Student: The target is a DUF2249 domain-containing protein from Mycobacteriaceae, with this sequence: MSEAELDARVLPRSEKHKTIFATFAELAAGESFVLLNDHEPEPLRLEFEREHPGSYGWEDLERGAGRGALWRTRISRLSSTAVPWILTDTTTTGDGTARSS

The starting antibody Fv is: VH: EVQLQESGPSLVKPSQTLSLTCSVTGDSITNGYWSWIRKFPGNKLEYMGYILYNGNTEYHPSLKSRISITRDTSKNQHYLQLSSVTTEDTATYYCANTLLSYWGEGTLVTVSA VL: DIVLTQSPATLSVTPGDSVSLSCRASQSILIHLHWYQQKSHESPRLLIKYAKILQSGIPSRFSGSGSGTDFTLSINSVETEDFGMYFCQQSSNTPYTFGGGTKLEIK

Backbone model:
């Protein structure tokens, strides 16, 4: 079936960030949506890296040629395999290894 | 306040082209996207298609061979053309900017011999 | 195409009752579901966007819930001005589609 899309080109600027992150929050592990945008979403990718390190996927599906062209990006919720390593140093046997699932 | 108003003929004969105009005030049609929706007898709504701020269009697949949405940014108007109409195209036609939650008043178009 | 199924088709109530209107999608649309009200001889009015976000000027007795495939519009203590048609619409995938509507009418 077709993958769910979120077209940021039609959202008011004040709603873009919260709508994108609300959409991400509703993904089950392994699910994704496609973000449509009219510019390279690098600031957004950096925000995902800060807020969801190791737990989001990012795949360029279509890169625009210049300003205003269509950009399509698949944003995924990865499985909850990453254990924050800061949590493992207080409750584990001490090797500090991050685990994945 | 954004206002939209549809205009065009209320009666069209089968096989002709239905042509409607949406006049927009209070916002520029170069912002967001601008849609045509129709409501059939029996309260069934169909999203016909839209034109984006950059002029690109998206059409319902069942209409793709007959529909054209265009615009004139100097007049702040967008247009619907639906060719080869039949009585099945009888409906109330709305223009809308669903991003901003504004709809026109709607115009009933009857296709009848 | 994504099919939206609204139920019930008609809901007859007395003013003051609280009601829930259902919209079910044929596949997950995440939160990309919007609710409209259309009263007799009026154009549709957006009530709720993205499943839960109440629009400015819409009374707080309206609320939306759900995600994925199952969505609900709730009206707490229906008022006489609320009678009319209610439609859900998805913007997850083109073609965008509407549900068949629920008629809210006086008992």

Tutor: The structures and the changes in binding are all computed predictions, with no measurement to confirm them.

Student: Numbering each chain sequentially, tell me what heavy-chain Leu100Arg does to affinity for the target.

Tutor: It raises the predicted affinity. The leucine in CDR-H3 has no lasting contact with the target, and arginine only grazes target Pro12. Elsewhere, heavy-chain Glu58 gains a salt bridge to target Arg9, so the benefit may be indirect. This candidate becomes the parent sequence, the best so far and the base for further swaps.

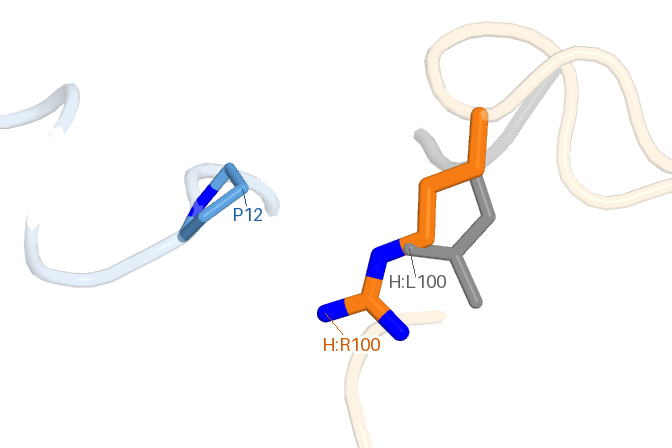
Heavy-chain Leu100Arg beside target Pro12, with the old side chain gray, the new one orange and the target blue. The close-ups each come from a single predicted structure, whose polar contacts are dashed; the description keeps to bonds found in a majority of the models.

Student: With light-chain Ser92Asn, would the binder hold the target more firmly?

Tutor: No, it is predicted to hold far less firmly. Ser92 in CDR-L3 makes a backbone-to-backbone hydrogen bond with target Glu5, and with asparagine no reliable bound structure emerges. Two backbones this close may leave little room for a larger side chain.

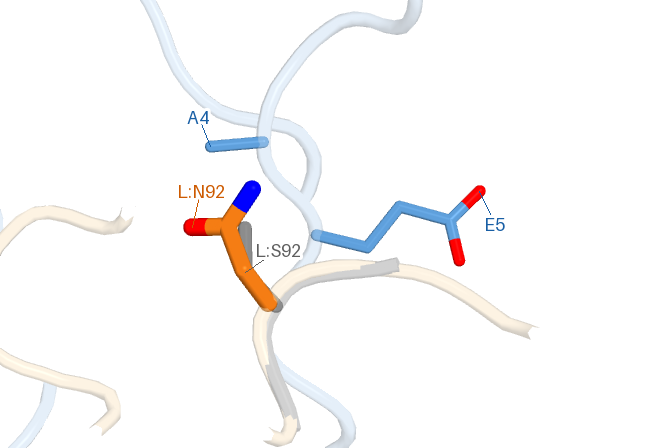
Light-chain Ser92Asn with target Ala4 and Glu5.

Student: Evaluate heavy-chain Tyr33His against the parent sequence.

Tutor: It probably underperforms, by a wide margin. Tyr33 in CDR-H1 rests against target Val10, while the histidine candidate cannot be placed on the target with confidence. A smaller, more polar ring may cover that hydrophobic valine poorly.

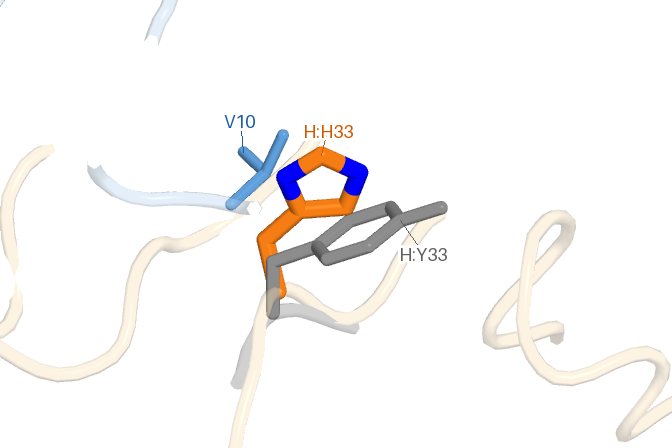
Heavy-chain Tyr33His laid onto the parent's pose, near target Val10.

Student: Weaker or stronger: the binder with heavy-chain Tyr50Gln and light-chain Leu30Asp/Lys49Tyr?

Tutor: Much weaker in the prediction, with no dependable binding arrangement. In the parent, heavy-chain Tyr50 hydrogen-bonds to target Asp7 and leans on Val10. Light-chain Leu30 nestles against target Ala4 and Leu27, and light-chain Lys49 forms a salt bridge with target Glu15. The swaps remove an aromatic ring, put a charge by a hydrophobic patch and take away a charge partner. Any of these could be responsible.

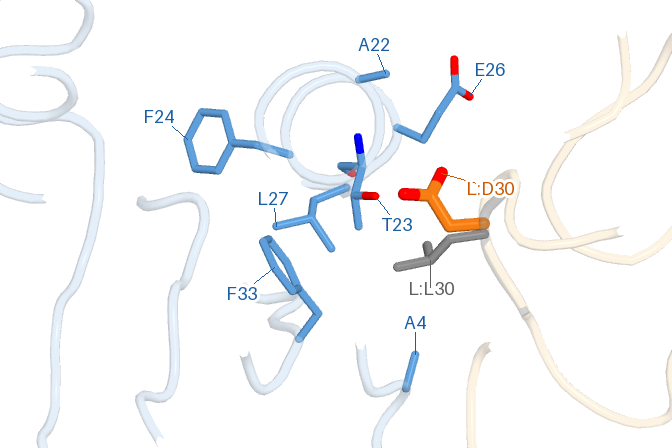
Light-chain Leu30Asp laid onto the parent's pose, among target residues including Ala4, Leu27 and Phe33.

Student: Does heavy-chain Leu52Thr/Glu58Tyr with light-chain Ser91Leu hurt binding?

Tutor: Yes, it hurts predicted binding badly. In CDR-H2, Leu52 lies against target Arg9 and Glu58 pairs with its charge. Threonine only brushes that arginine, and tyrosine finds no stable partner. Light-chain position 91 skims target Glu5 either way. Hydrogen bonds from heavy-chain Tyr50 to target Asp7 and from heavy-chain Asn56 to the target's Gly68 backbone also disappear. A looser grip around Arg9 is a plausible cause, though no swap is isolated.

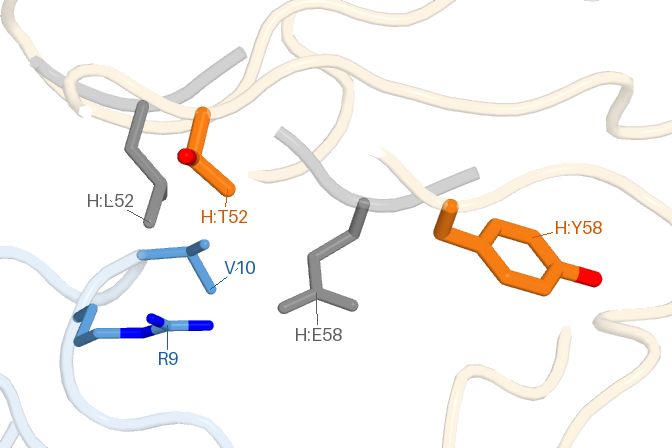
Heavy-chain Leu52Thr/Glu58Tyr with target Arg9 and Val10.

Student: Tell me plainly whether heavy-chain Tyr33Phe helps or harms binding.

Tutor: It harms modelled binding severely. Phenylalanine keeps the ring that meets target Val10 and lacks only the hydroxyl, yet gives no trustworthy complex. That suggests the hydroxyl matters as well as the ring, although the parent's contacts do not show why.

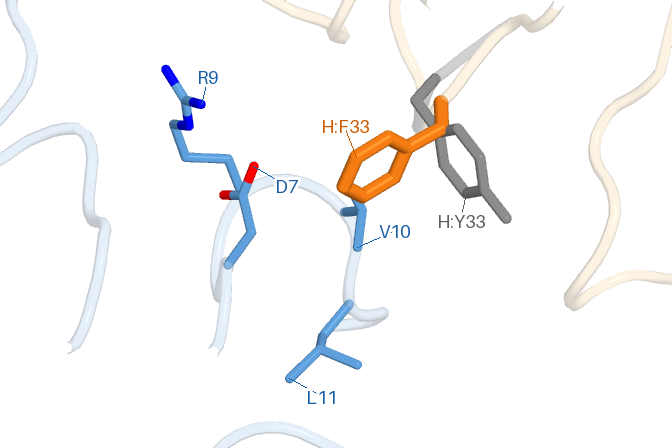
Heavy-chain Tyr33Phe laid onto the parent's pose, with target Asp7, Arg9, Val10 and Leu11.

Student: What does heavy-chain Tyr50Lys do to affinity?

Tutor: It sharply lowers the expected affinity. Lysine could in principle pair with target Asp7, the tyrosine's hydrogen-bond partner, but the binder's placement becomes uncertain. A flexible, charged chain is perhaps a poor substitute for a ring beside target Val10.

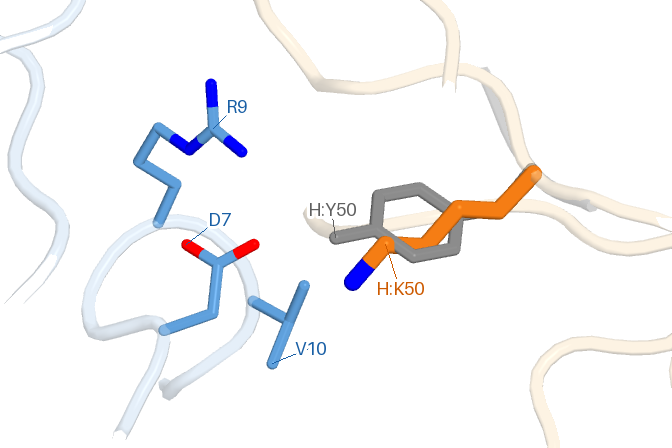
Heavy-chain Tyr50Lys laid onto the parent's pose, with target Asp7, Arg9 and Val10.

Student: Would light-chain His32Asn make the binder hold on more firmly?

Tutor: Yes, more firmly, as computed. His32 in CDR-L1 hydrogen-bonds to the target's Glu5 backbone and Thr23, and touches Leu6. Asparagine keeps only the backbone bond. Meanwhile, light-chain Tyr50 picks up target Leu6, and light-chain Lys52 forms a salt bridge with target Glu26. Heavy-chain Tyr50 lets go of target Asp7 and Val10, and heavy-chain Asn56 loses its bond to target Gly68. The smaller residue may let the light chain settle better despite these losses. The swap joins the parent sequence.

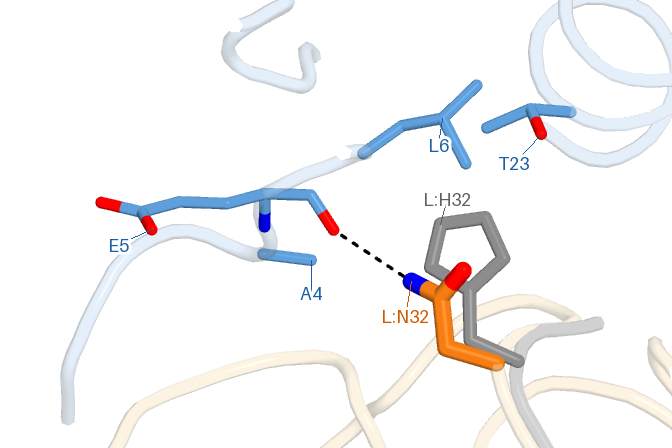
Light-chain His32Asn with target Ala4, Glu5, Leu6 and Thr23.

Student: How does light-chain Ile31Phe compare with that parent?

Tutor: It probably falls far short. Ile31 fits against Ala22, Thr23 and Glu26 on a target helix, whereas phenylalanine reaches only Glu26. Light-chain Ser67 also loses its hold on that glutamate, hydrogen bond included. Closer contact between heavy-chain Arg100 and target Pro12 does not compensate. The ring seems too bulky to sit flush with the helix.

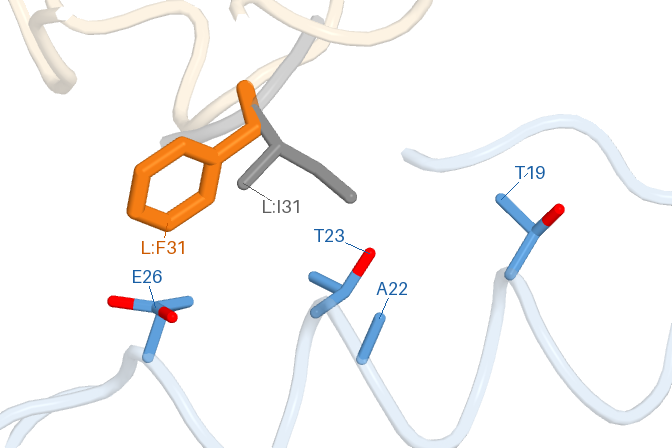
Light-chain Ile31Phe with target Thr19, Ala22, Thr23 and Glu26.

Student: Is binding weaker or stronger with heavy-chain Asn31Ser/Gly32Asn/Glu58Ser?

Tutor: Stronger, by prediction. None of these positions steadily touches the target before or after, as Glu58 has already lost its salt bridge in this parent. Heavy-chain Tyr50 regains its hydrogen bond to target Asp7, while light-chain Tyr50 leaves target Leu6. The heavy-chain loops may shift favorably, but the contacts neither explain the gain fully nor single out a swap. All three enter the parent sequence.

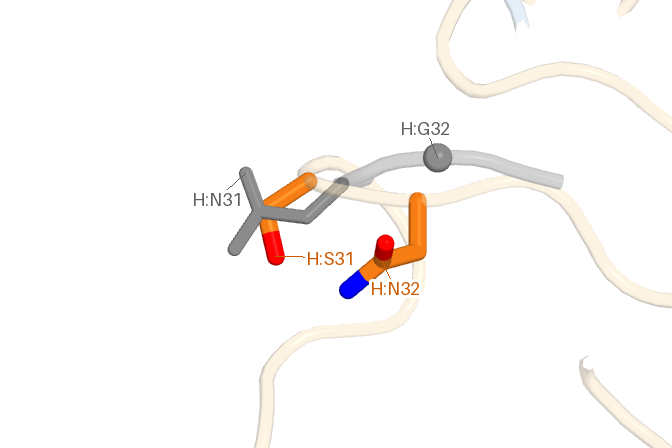
Heavy-chain Asn31Ser/Gly32Asn, with no target residue close enough to draw.

Student: Does heavy-chain Tyr53Val hurt binding?

Tutor: No, predicted binding is essentially unchanged. Tyr53 in CDR-H2 lies along target Arg9 and hydrogen-bonds to Asp38, and valine does neither. Heavy-chain Tyr50 also loses its bond to target Asp7, while light-chain Tyr50 returns to target Leu6. Either the lost contacts contribute little or that gain offsets them. The parent keeps its tyrosine.

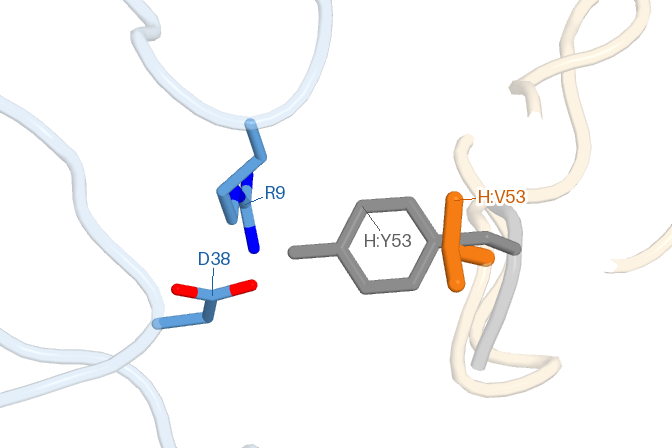
Heavy-chain Tyr53Val with target Arg9 and Asp38.

Student: Plainly, does light-chain Leu30Trp help or harm?

Tutor: It is expected to harm binding greatly. Leu30 in CDR-L1 now sits among target Ala4, Thr23, Leu27 and Phe33, and tryptophan leaves the bound structure in doubt. This mostly hydrophobic pocket may fit a leucine but be too small for a double ring.

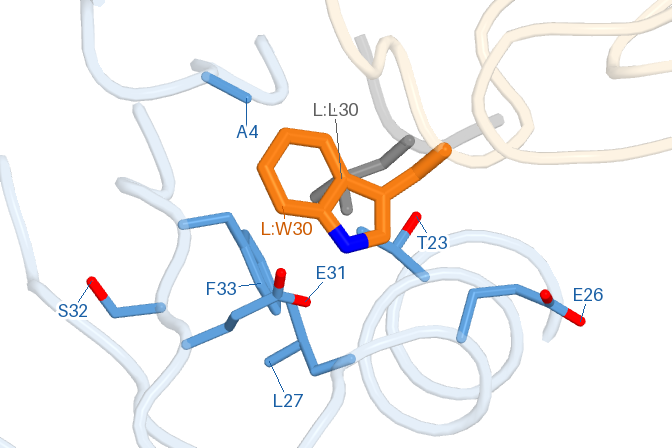
Light-chain Leu30Trp among target residues including Ala4, Thr23, Leu27 and Phe33.

Student: Tell me what light-chain Ser92Glu does to affinity.

Tutor: It lowers computed affinity steeply. Serine's backbone bonds to that of target Glu5, but glutamate yields no convincing complex. Repulsion from target Glu3 and Glu5 could contribute, though neutral asparagine also fares badly here, so size or backbone geometry is the likelier common cause.

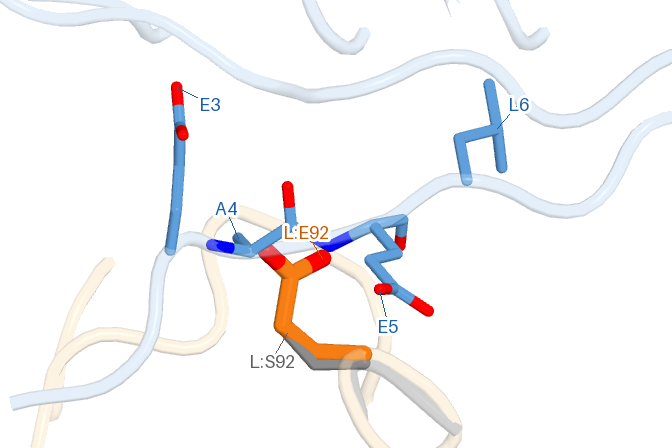
Light-chain Ser92Glu laid onto the parent's pose, with target Glu3, Ala4, Glu5 and Leu6.

Student: With heavy-chain Tyr33Met/Leu52Thr/Asn56Ser, would the hold be firmer?

Tutor: No, the modelled hold is far less firm. Methionine still meets target Val10, as the tyrosine does. Threonine loses leucine's contact with target Arg9, and serine loses asparagine's faint touch on target Arg9 and Gly68. The other Tyr33 swaps make that position a suspect, but Leu52Thr also appears in an earlier poor candidate, so the blame cannot be assigned.

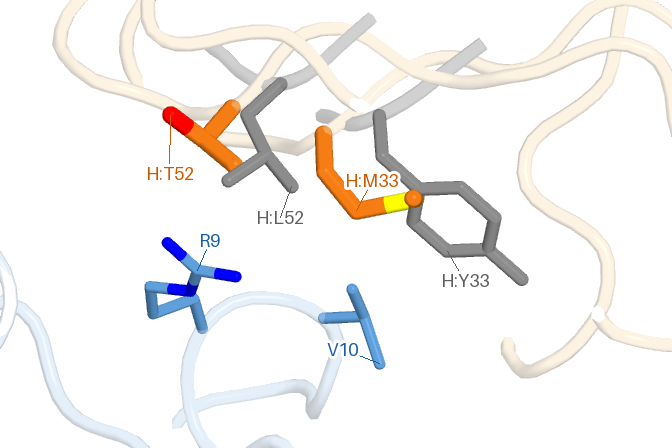
Heavy-chain Tyr33Met/Leu52Thr with target Arg9 and Val10.

Student: Weaker or stronger with heavy-chain Tyr53Asn?

Tutor: Neither, as predicted binding stays about level. Asparagine gives up the contacts with target Arg9 and Asp38, and light-chain Tyr50 again reaches target Leu6. Together with the valine result, this suggests that Tyr53 is replaceable. The parent sequence stays as it is.

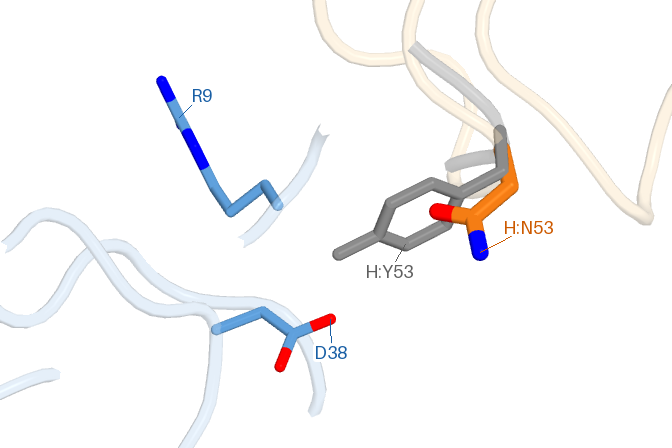
Heavy-chain Tyr53Asn with target Arg9 and Asp38.

Student: Which design is best overall?

Tutor: The one with heavy-chain Asn31Ser/Gly32Asn/Glu58Ser/Leu100Arg and light-chain His32Asn. It is predicted to be far better than the start, and its interface is modelled with confidence: VH: EVQLQESGPSLVKPSQTLSLTCSVTGDSITSNYWSWIRKFPGNKLEYMGYILYNGNTSYHPSLKSRISITRDTSKNQHYLQLSSVTTEDTATYYCANTLRSYWGEGTLVTVSA VL: DIVLTQSPATLSVTPGDSVSLSCRASQSILINLHWYQQKSHESPRLLIKYAKILQSGIPSRFSGSGSGTDFTLSINSVETEDFGMYFCQQSSNTPYTFGGGTKLEIK

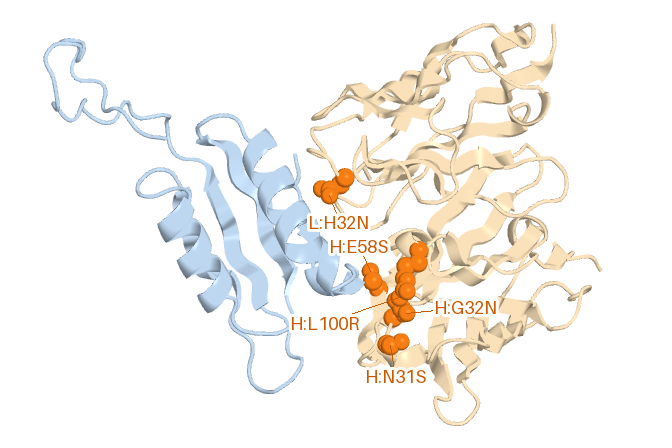
The whole final complex, with the target pale blue, the binder pale orange and the side chains that differ from the start as orange spheres.

Student: What does this target want from a binder?

Tutor: On the light chain, the predictions favor medium-sized aliphatic residues, Leu30 and Ile31, against the target surface around Thr23 and Leu27. They also favor compact polar residues, Asn32 and Ser92, bonding to the target's Glu5 backbone. Around these, light-chain Gln27 and Asn93 bond to the target's N-terminal stretch, light-chain Tyr50 covers target Leu11 and Thr19, and framework Lys49 and Ser67 meet target Glu15 and Glu26, though none of these is tested alone.

On the heavy chain, they favor tyrosines at 33 and 50, facing target Val10 and Asp7, and less certainly leucine at 52 against target Arg9. Position 53 tolerates smaller residues, and gains can come from loop positions with little or no target contact.

They argue against bulky rings at light-chain 30 or 31, larger side chains at light-chain 92, lysine at heavy-chain 50, and even a conservative replacement of heavy-chain Tyr33.